Engineer: The target is a bacterial DUF6429 domain-containing protein: MKYNEEKVDRAALAILLLNYDEQTGRSWKSLPWEITDRLFRAELISDPKSKNQSVILTELGLQKAKEIMAKDFEVKS

The starting nanobody, numbered sequentially along the chain, is: QVQLVETGGGLVQAGGSLRLSCAASGNTSNINTMGWYRQAPGKQRELVAAITKRGAAIYADSVQGRFTISRDNAKNAVYLQMNSLTPEDTAVYFCNAQERDARTGRPGPSYWGQGTQVTVSS

Structure prediction before any mutation:
């Protein structure tokens, strides 16, 4: 079964924001390699191939993740 | 510090186009991302588009396919080409520049322009 990579990557970036630690700027990278590699090539996260089990969300990544969260996932009141 | 100067705002009919420009001056060496946010009356400021030194760009979903962000690194300038404008695009558009910490890679301080009004009439 083929998936829409753009939609998958949007969901992944939103999950990284949910796990984002504001004190360190990092989020756990427990996601498939193809996904984190695409996010890295788009400059949205730091290099996922490091030994660290977390990645840094870049300034670009944070901006996009917050926009995605507001558009697709927030409960509207 | 960093100063941002926006130009290109104005009044345009629906379906029309505008091009915004923003130039950064001052201590710009650590600026990695430049972009545009907008704020309509009674609403929160929202992302429009942003672009890095290497050319990676993001767009808000509402402008994808209609707006194009570009950047001239030599001039420390960023541009927003806005096509197919609708009255819902009416807002004050703010230029933003954000540093990336060279040591840690984390997002650094942000700088903002004073804003330029874009008004789209029907």
């Amino acid at each position: 079964m083929k998936y829409n990579e753009e939609k998958v990557d949007r969901a992944a970036l939103a999950i990284l924001l949910l796990n984002y630690d504001e004190q360190t700027g990092r989020s756990w990278k427990s996601l498939p390699w193809e996904i984190t590699d695409r996010l890295f090539r788009a400059e949205l996260i730091s290099d996922p191939k490091s030994k660290n089990q977390s990645v840094i969300l870049t300034e670009l990544g944070l901006q996009k993740a917050k926009e995605i969260m507001a558009k697709d996932f927030e409960v509207k009141s | 510090q960093v100063q941002l100067v926006e130009t290109g705002g104005g009044l345009v009919q629906a379906g029309g186009s505008l091009r915004l420009s923003c130039a950064a001056s001052g201590n710009t060496s650590n600026i990695n991302t430049m972009g545009w946010y907008r704020q309509a009356p009674g609403k929160q400021r929202e992302l429009v588009a942003a672009i890095t030194k290497r050319g990676a760009a993001i767009y808000a979903d509402s402008v994808q396919g209609r707006f194009t962000i570009s950047r001239d690194n030599a001039k420390n300038a960023v541009y927003l080409q806005m096509n197919s404008l609708t009255p819902e695009d009416t807002a004050v558009y703010f230029c933003n520049a954000q540093e990336r910490d060279a040591r840690t890679g984390r997002p650094g301080p942000s700088y903002w322009g004073q804003g330029t009004q874009v008004t789209v009439s029907s």

Analyst: All structures and binding effects here come from computation, not measurement.

Engineer: What does I58H do in the binder's CDR2?

Analyst: It is computed to be unfavorable. Isoleucine rests against target L60, Q63 and K64. Histidine keeps L60 but trades the other two for A42 and L44, hydrogen-bonding to the A42 backbone. Binder D61 also loses its salt bridge to target R10. The new bond apparently cannot make up for the disturbed fit.

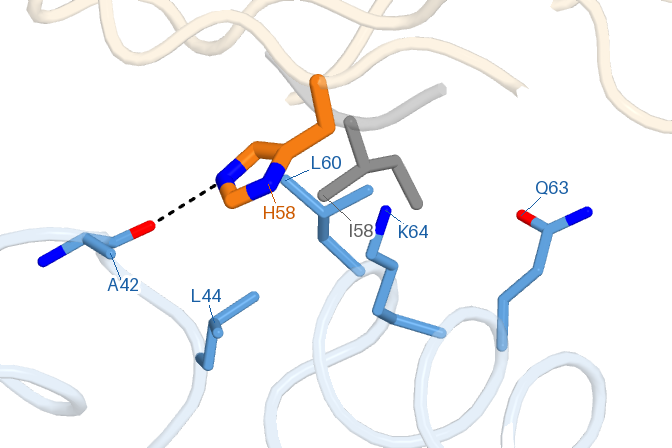
I58H is shown with target A42, L44, L60, Q63 and K64, with the old side chain gray, the new one orange and the target blue. In every panel, a dashed line is a polar contact in that particular model; the text follows the consensus of the predictions, so the two can differ.

Engineer: How about T52H, in the same loop?

Analyst: That swap is computed to be strongly unfavorable. Threonine hydrogen-bonds to target E43 and touches both E43 and L60. The mutant has no reliable bound pose, so I can only infer that the ring is too bulky.

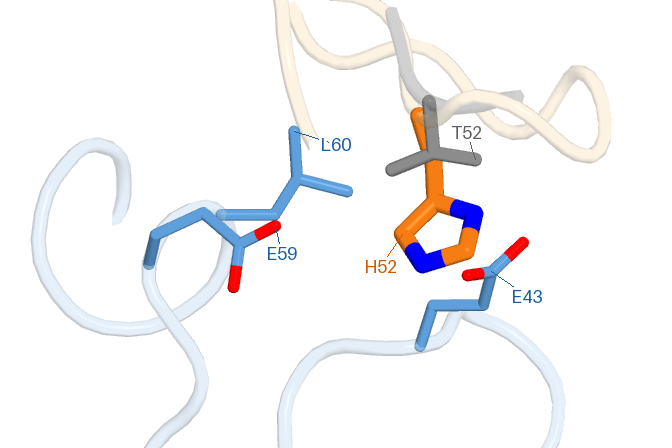
T52H is laid onto the earlier design's pose, near target E43, E59 and L60.

Engineer: And T52I?

Analyst: It too is computed to be very unfavorable, with no trustworthy pose. Isoleucine keeps threonine's branching, but it is larger and lacks the hydroxyl that bonds to target E43. Either difference could matter.

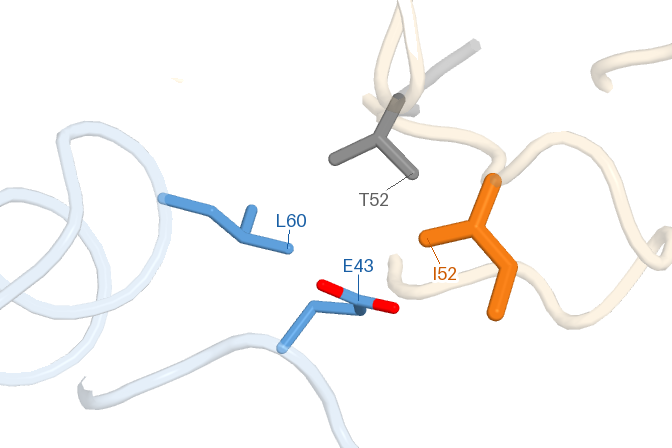
T52I is shown beside target E43 and L60.

Engineer: What happens with R54S, also in CDR2?

Analyst: The computed effect is neutral, so the starting design remains the incumbent. Arginine lies against target E43, whereas serine hydrogen-bonds to it. Meanwhile, binder T52 stops packing against E43, and binder R100 loses its salt bridge to target E59. Gains and losses may cancel.

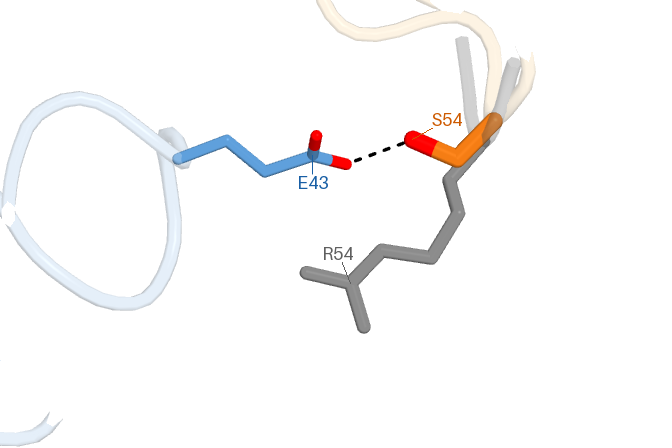
R54S is shown with target E43.

Engineer: What about the binder's Y59H?

Analyst: It is computed to make little difference. This CDR2 residue hydrogen-bonds to target K64 through its backbone, which histidine does just as tyrosine does.

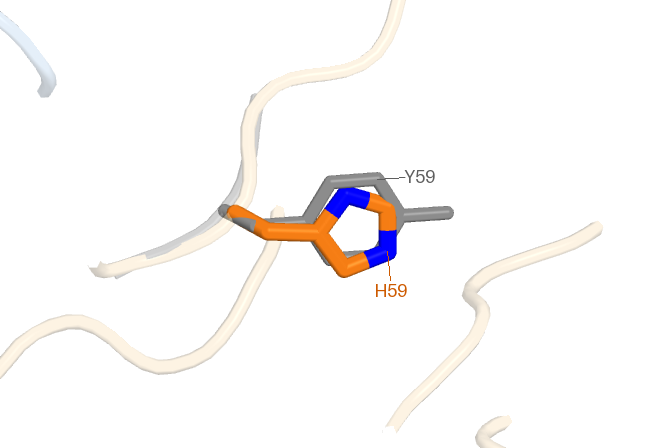
Y59H is shown, with no target residue close enough to draw.

Engineer: How does A50F fare?

Analyst: It is computed to be highly unfavorable. This CDR2 alanine only grazes target L60 and Q63, and phenylalanine yields no dependable pose. Light contact need not mean there is room for an aromatic ring.

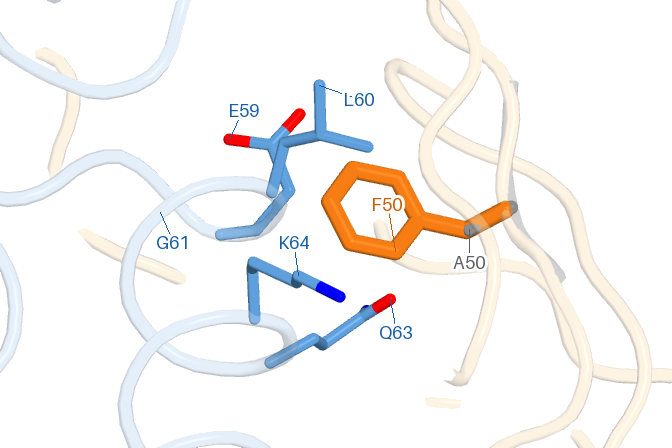
A50F is overlaid on the earlier design's pose, with target E59, L60, G61, Q63 and K64.

Engineer: What if the binder takes Y59E?

Analyst: That comes out neutral in the computation. The backbone bond to target K64 persists, and the added negative charge finds no partner.

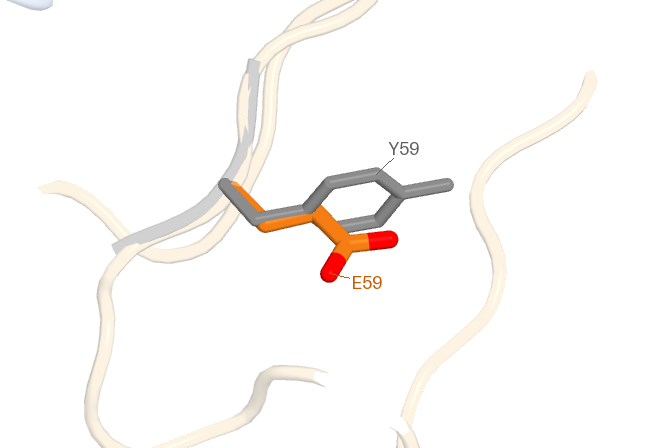
Y59E is shown, with no target residue within drawing range.

Engineer: And T52K?

Analyst: Lysine is computed to be severely unfavorable, with no credible pose. A positive charge might seem to suit target E43, but histidine, isoleucine and lysine all outgrow threonine and lack its hydroxyl. The site probably needs something small and polar.

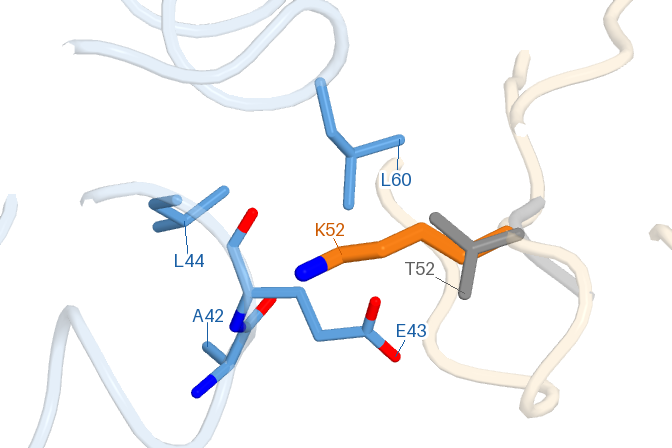
T52K is placed on the earlier design's pose, among target A42, E43, L44 and L60.

Engineer: What does Q98H do in CDR3?

Analyst: This swap is computed to be favorable, and the mutant becomes the incumbent. Glutamine touches target E59 and hydrogen-bonds to Q63. Histidine packs against both, while Y37 in the binder's framework now contacts Q63 and supplies a hydrogen bond. Binder R106 loses a bond to the target Q23 backbone, but the fuller enclosure of Q63 plausibly outweighs that.

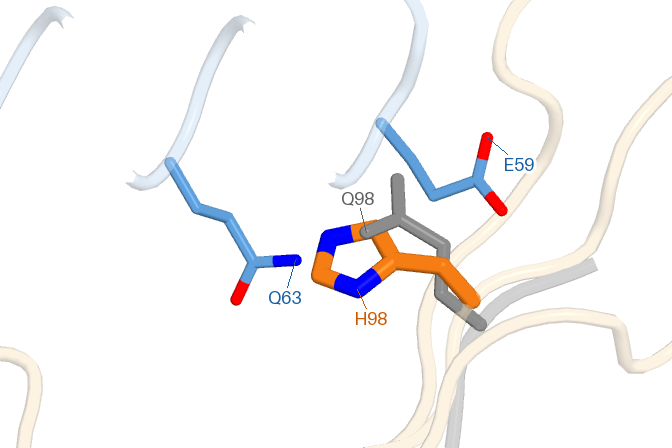
Q98H is shown with target E59 and Q63.

Engineer: On that incumbent, what about T33V in CDR1?

Analyst: Valine is computed to be unfavorable. It matches threonine's shape and still touches target E59, but cannot hydrogen-bond to it. Binder N32 loses its bond to E59 as well, and H98 slips off target Q63. H98 gains a bond to E59, and binder R54 a salt bridge to target E43, yet these seem not to replace the polar pair in CDR1.

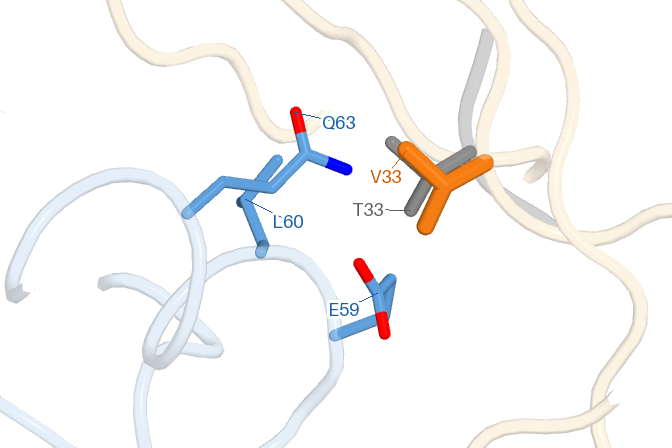
T33V is shown near target E59, L60 and Q63.

Engineer: How does R106L turn out in CDR3?

Analyst: It is computed to be favorable, making Q98H+R106L the incumbent. The arginine hydrogen-bonds to the target T24 backbone, while leucine settles against target G25 and I56. That nonpolar contact may be worth more than a bond from a long, flexible side chain, even though binder R100 loses its T58 contact and E59 salt bridge on the target.

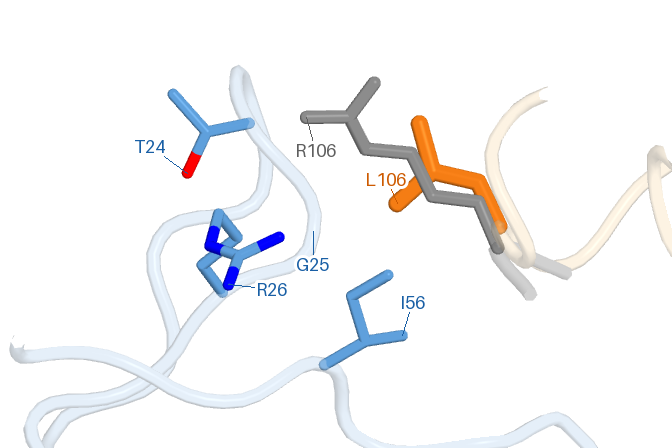
R106L is shown with target T24, G25, R26 and I56.

Engineer: What about R54V?

Analyst: The swap is computed to be sharply unfavorable. Arginine lies along target E43, and with valine no convincing pose emerges. Since serine is tolerated in the starting design, lost length or charge alone is an unlikely cause. A branched, nonpolar group may sit poorly by the carboxylate.

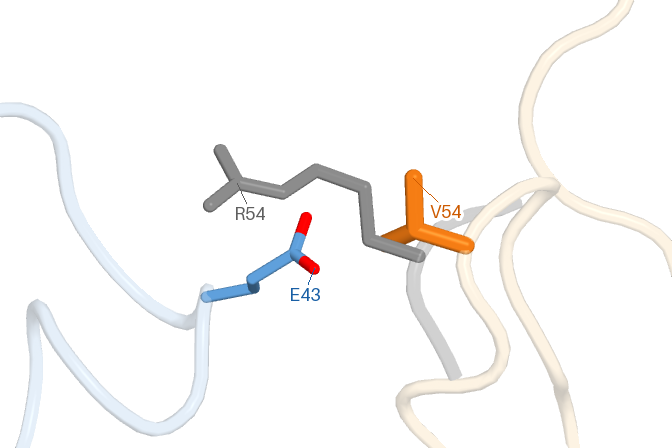
R54V is shown beside target E43.

Engineer: What does A50F do on this incumbent?

Analyst: Again it is computed to be strongly unfavorable, without a reliable pose. The CDR3 swaps apparently open no room where alanine brushes target L60 and Q63.

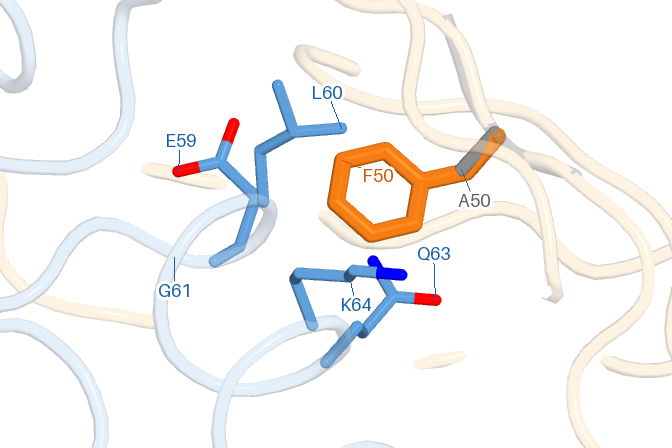
A50F is superimposed on the earlier design's pose, near target E59, L60, G61, Q63 and K64.

Engineer: And I58L?

Analyst: Leucine is computed to be very unfavorable. It retains target L60 and K64 but loses Q63, although binder R100 gains target T58 and salt bridges to E43 and E59. The contacts don't fully explain so large a drop. Histidine also loses Q63 here, which suggests that isoleucine's particular shape matters.

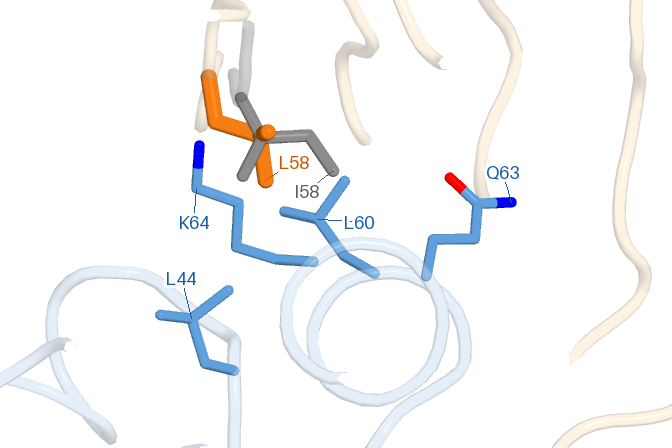
I58L is shown with target L44, L60, Q63 and K64.

Engineer: What comes of A56N in CDR2?

Analyst: Asparagine is computed to be favorable, so the incumbent is now Q98H+R106L+A56N. Alanine merely touches target E43. The amide adds a hydrogen bond to that carboxylate, and the longer side chain reaches target A42. Binder R100 also gains target T58 and salt bridges to E43 and E59. Those same gains fail to rescue I58L, so asparagine's own contacts probably contribute.

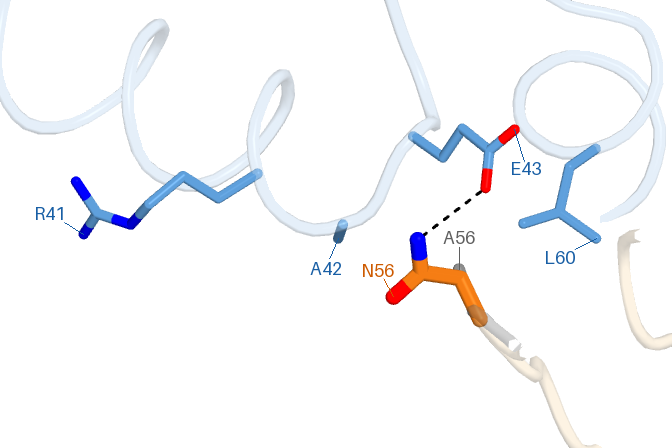
A56N is shown with target R41, A42, E43 and L60.

Engineer: How about G105K in CDR3?

Analyst: Its computed effect is neutral, and the incumbent stays. Glycine skims target I56, while lysine touches target S46 instead. It forms no salt bridge, and this contact seems to add little.

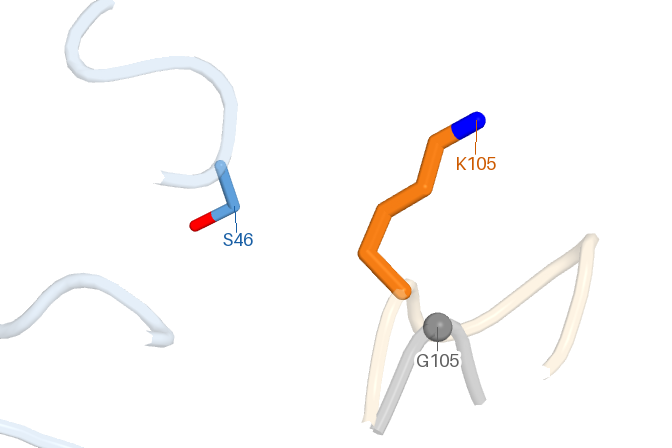
G105K is shown beside target S46.

Engineer: And P107R, in that same loop?

Analyst: It is computed to be heavily unfavorable. Proline fits against target T58, E59 and L62. Arginine keeps the latter two and hydrogen-bonds to target Y20, but loses T58. Binder H98 also parts from target Q63, and L106 from target G25. Proline's rigid ring may hold CDR3 in the shape those contacts need.

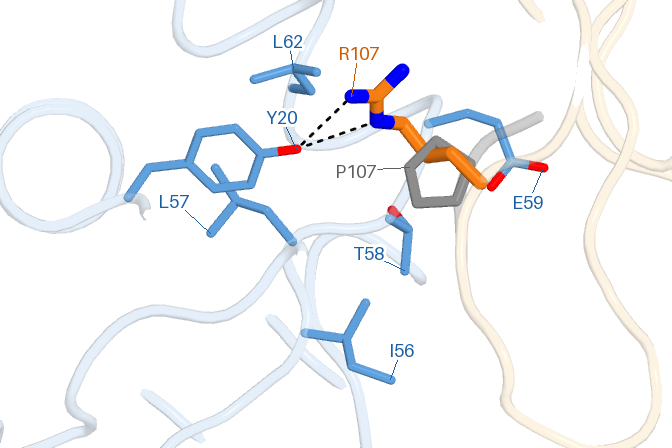
P107R is shown with target Y20, I56, L57, T58, E59 and L62.

Engineer: What does S29F do in CDR1?

Analyst: It is computed to leave binding essentially unchanged. Neither serine nor phenylalanine makes lasting contact with the target, so the extra nonpolar surface goes unused.

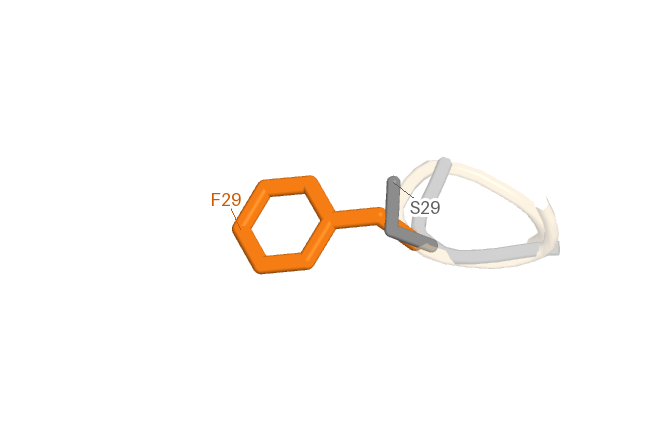
S29F is shown, with no target residue near enough to draw.

Engineer: What about the binder's Y59E on this incumbent?

Analyst: Once more the computed effect is neutral, and the swap is not kept. Tyrosine, histidine and glutamate all make the same backbone bond to target K64, which probably explains the tolerance.

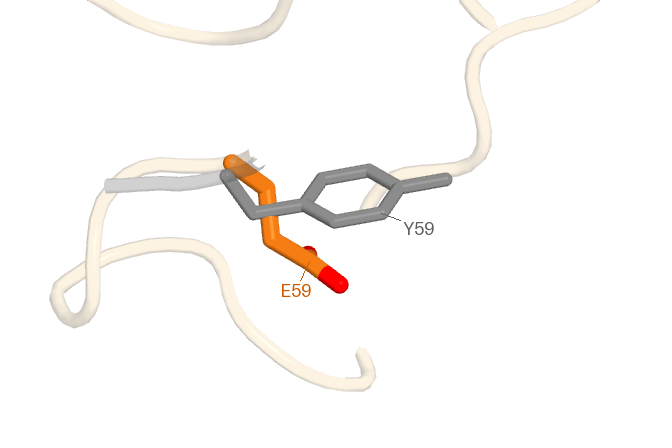
Y59E is shown, with no target residue close enough to appear.

Engineer: Which design is best overall?

Analyst: A56N+Q98H+R106L is computed to be far more favorable than the start, though its predicted interface carries only moderate confidence. Its sequence is: QVQLVETGGGLVQAGGSLRLSCAASGNTSNINTMGWYRQAPGKQRELVAAITKRGNAIYADSVQGRFTISRDNAKNAVYLQMNSLTPEDTAVYFCNAHERDARTGLPGPSYWGQGTQVTVSS

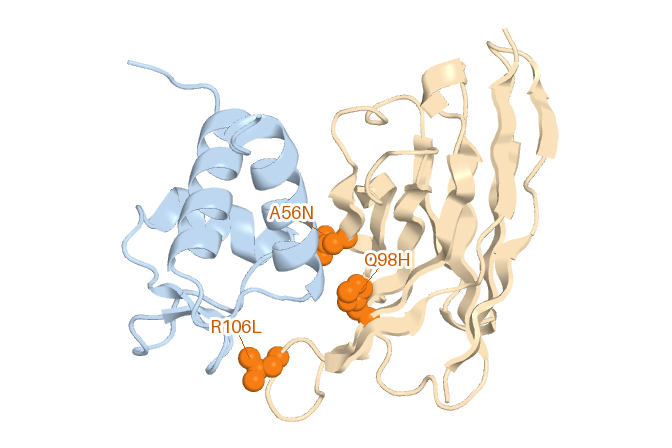
The final complex is shown with the target pale blue, the binder pale orange and the side chains that differ from the start as orange spheres.

Engineer: So what does this target want from a binder?

Analyst: The predictions favor polar partners for two target glutamates. E43 takes hydrogen bonds from binder T52 and N56, E59 takes them from binder N32 and T33, and binder R100 forms salt bridges with both.

They also favor closely fitted packing: binder I58 against target L60, Q63 and K64, binder H98 and Y37 around target Q63, binder P107 on target T58, E59 and L62, and a nonpolar leucine at binder 106 against target G25 and I56. The framework adds D61, which pairs with target R10 and K64, though no swap tests it.

On the binder, the predictions argue against bulk at 50 or 52, valine at 33 or 54, histidine or leucine at 58, and arginine at 107. Positions 29, 59 and 105 tolerate the swaps tried but offer no predicted gain.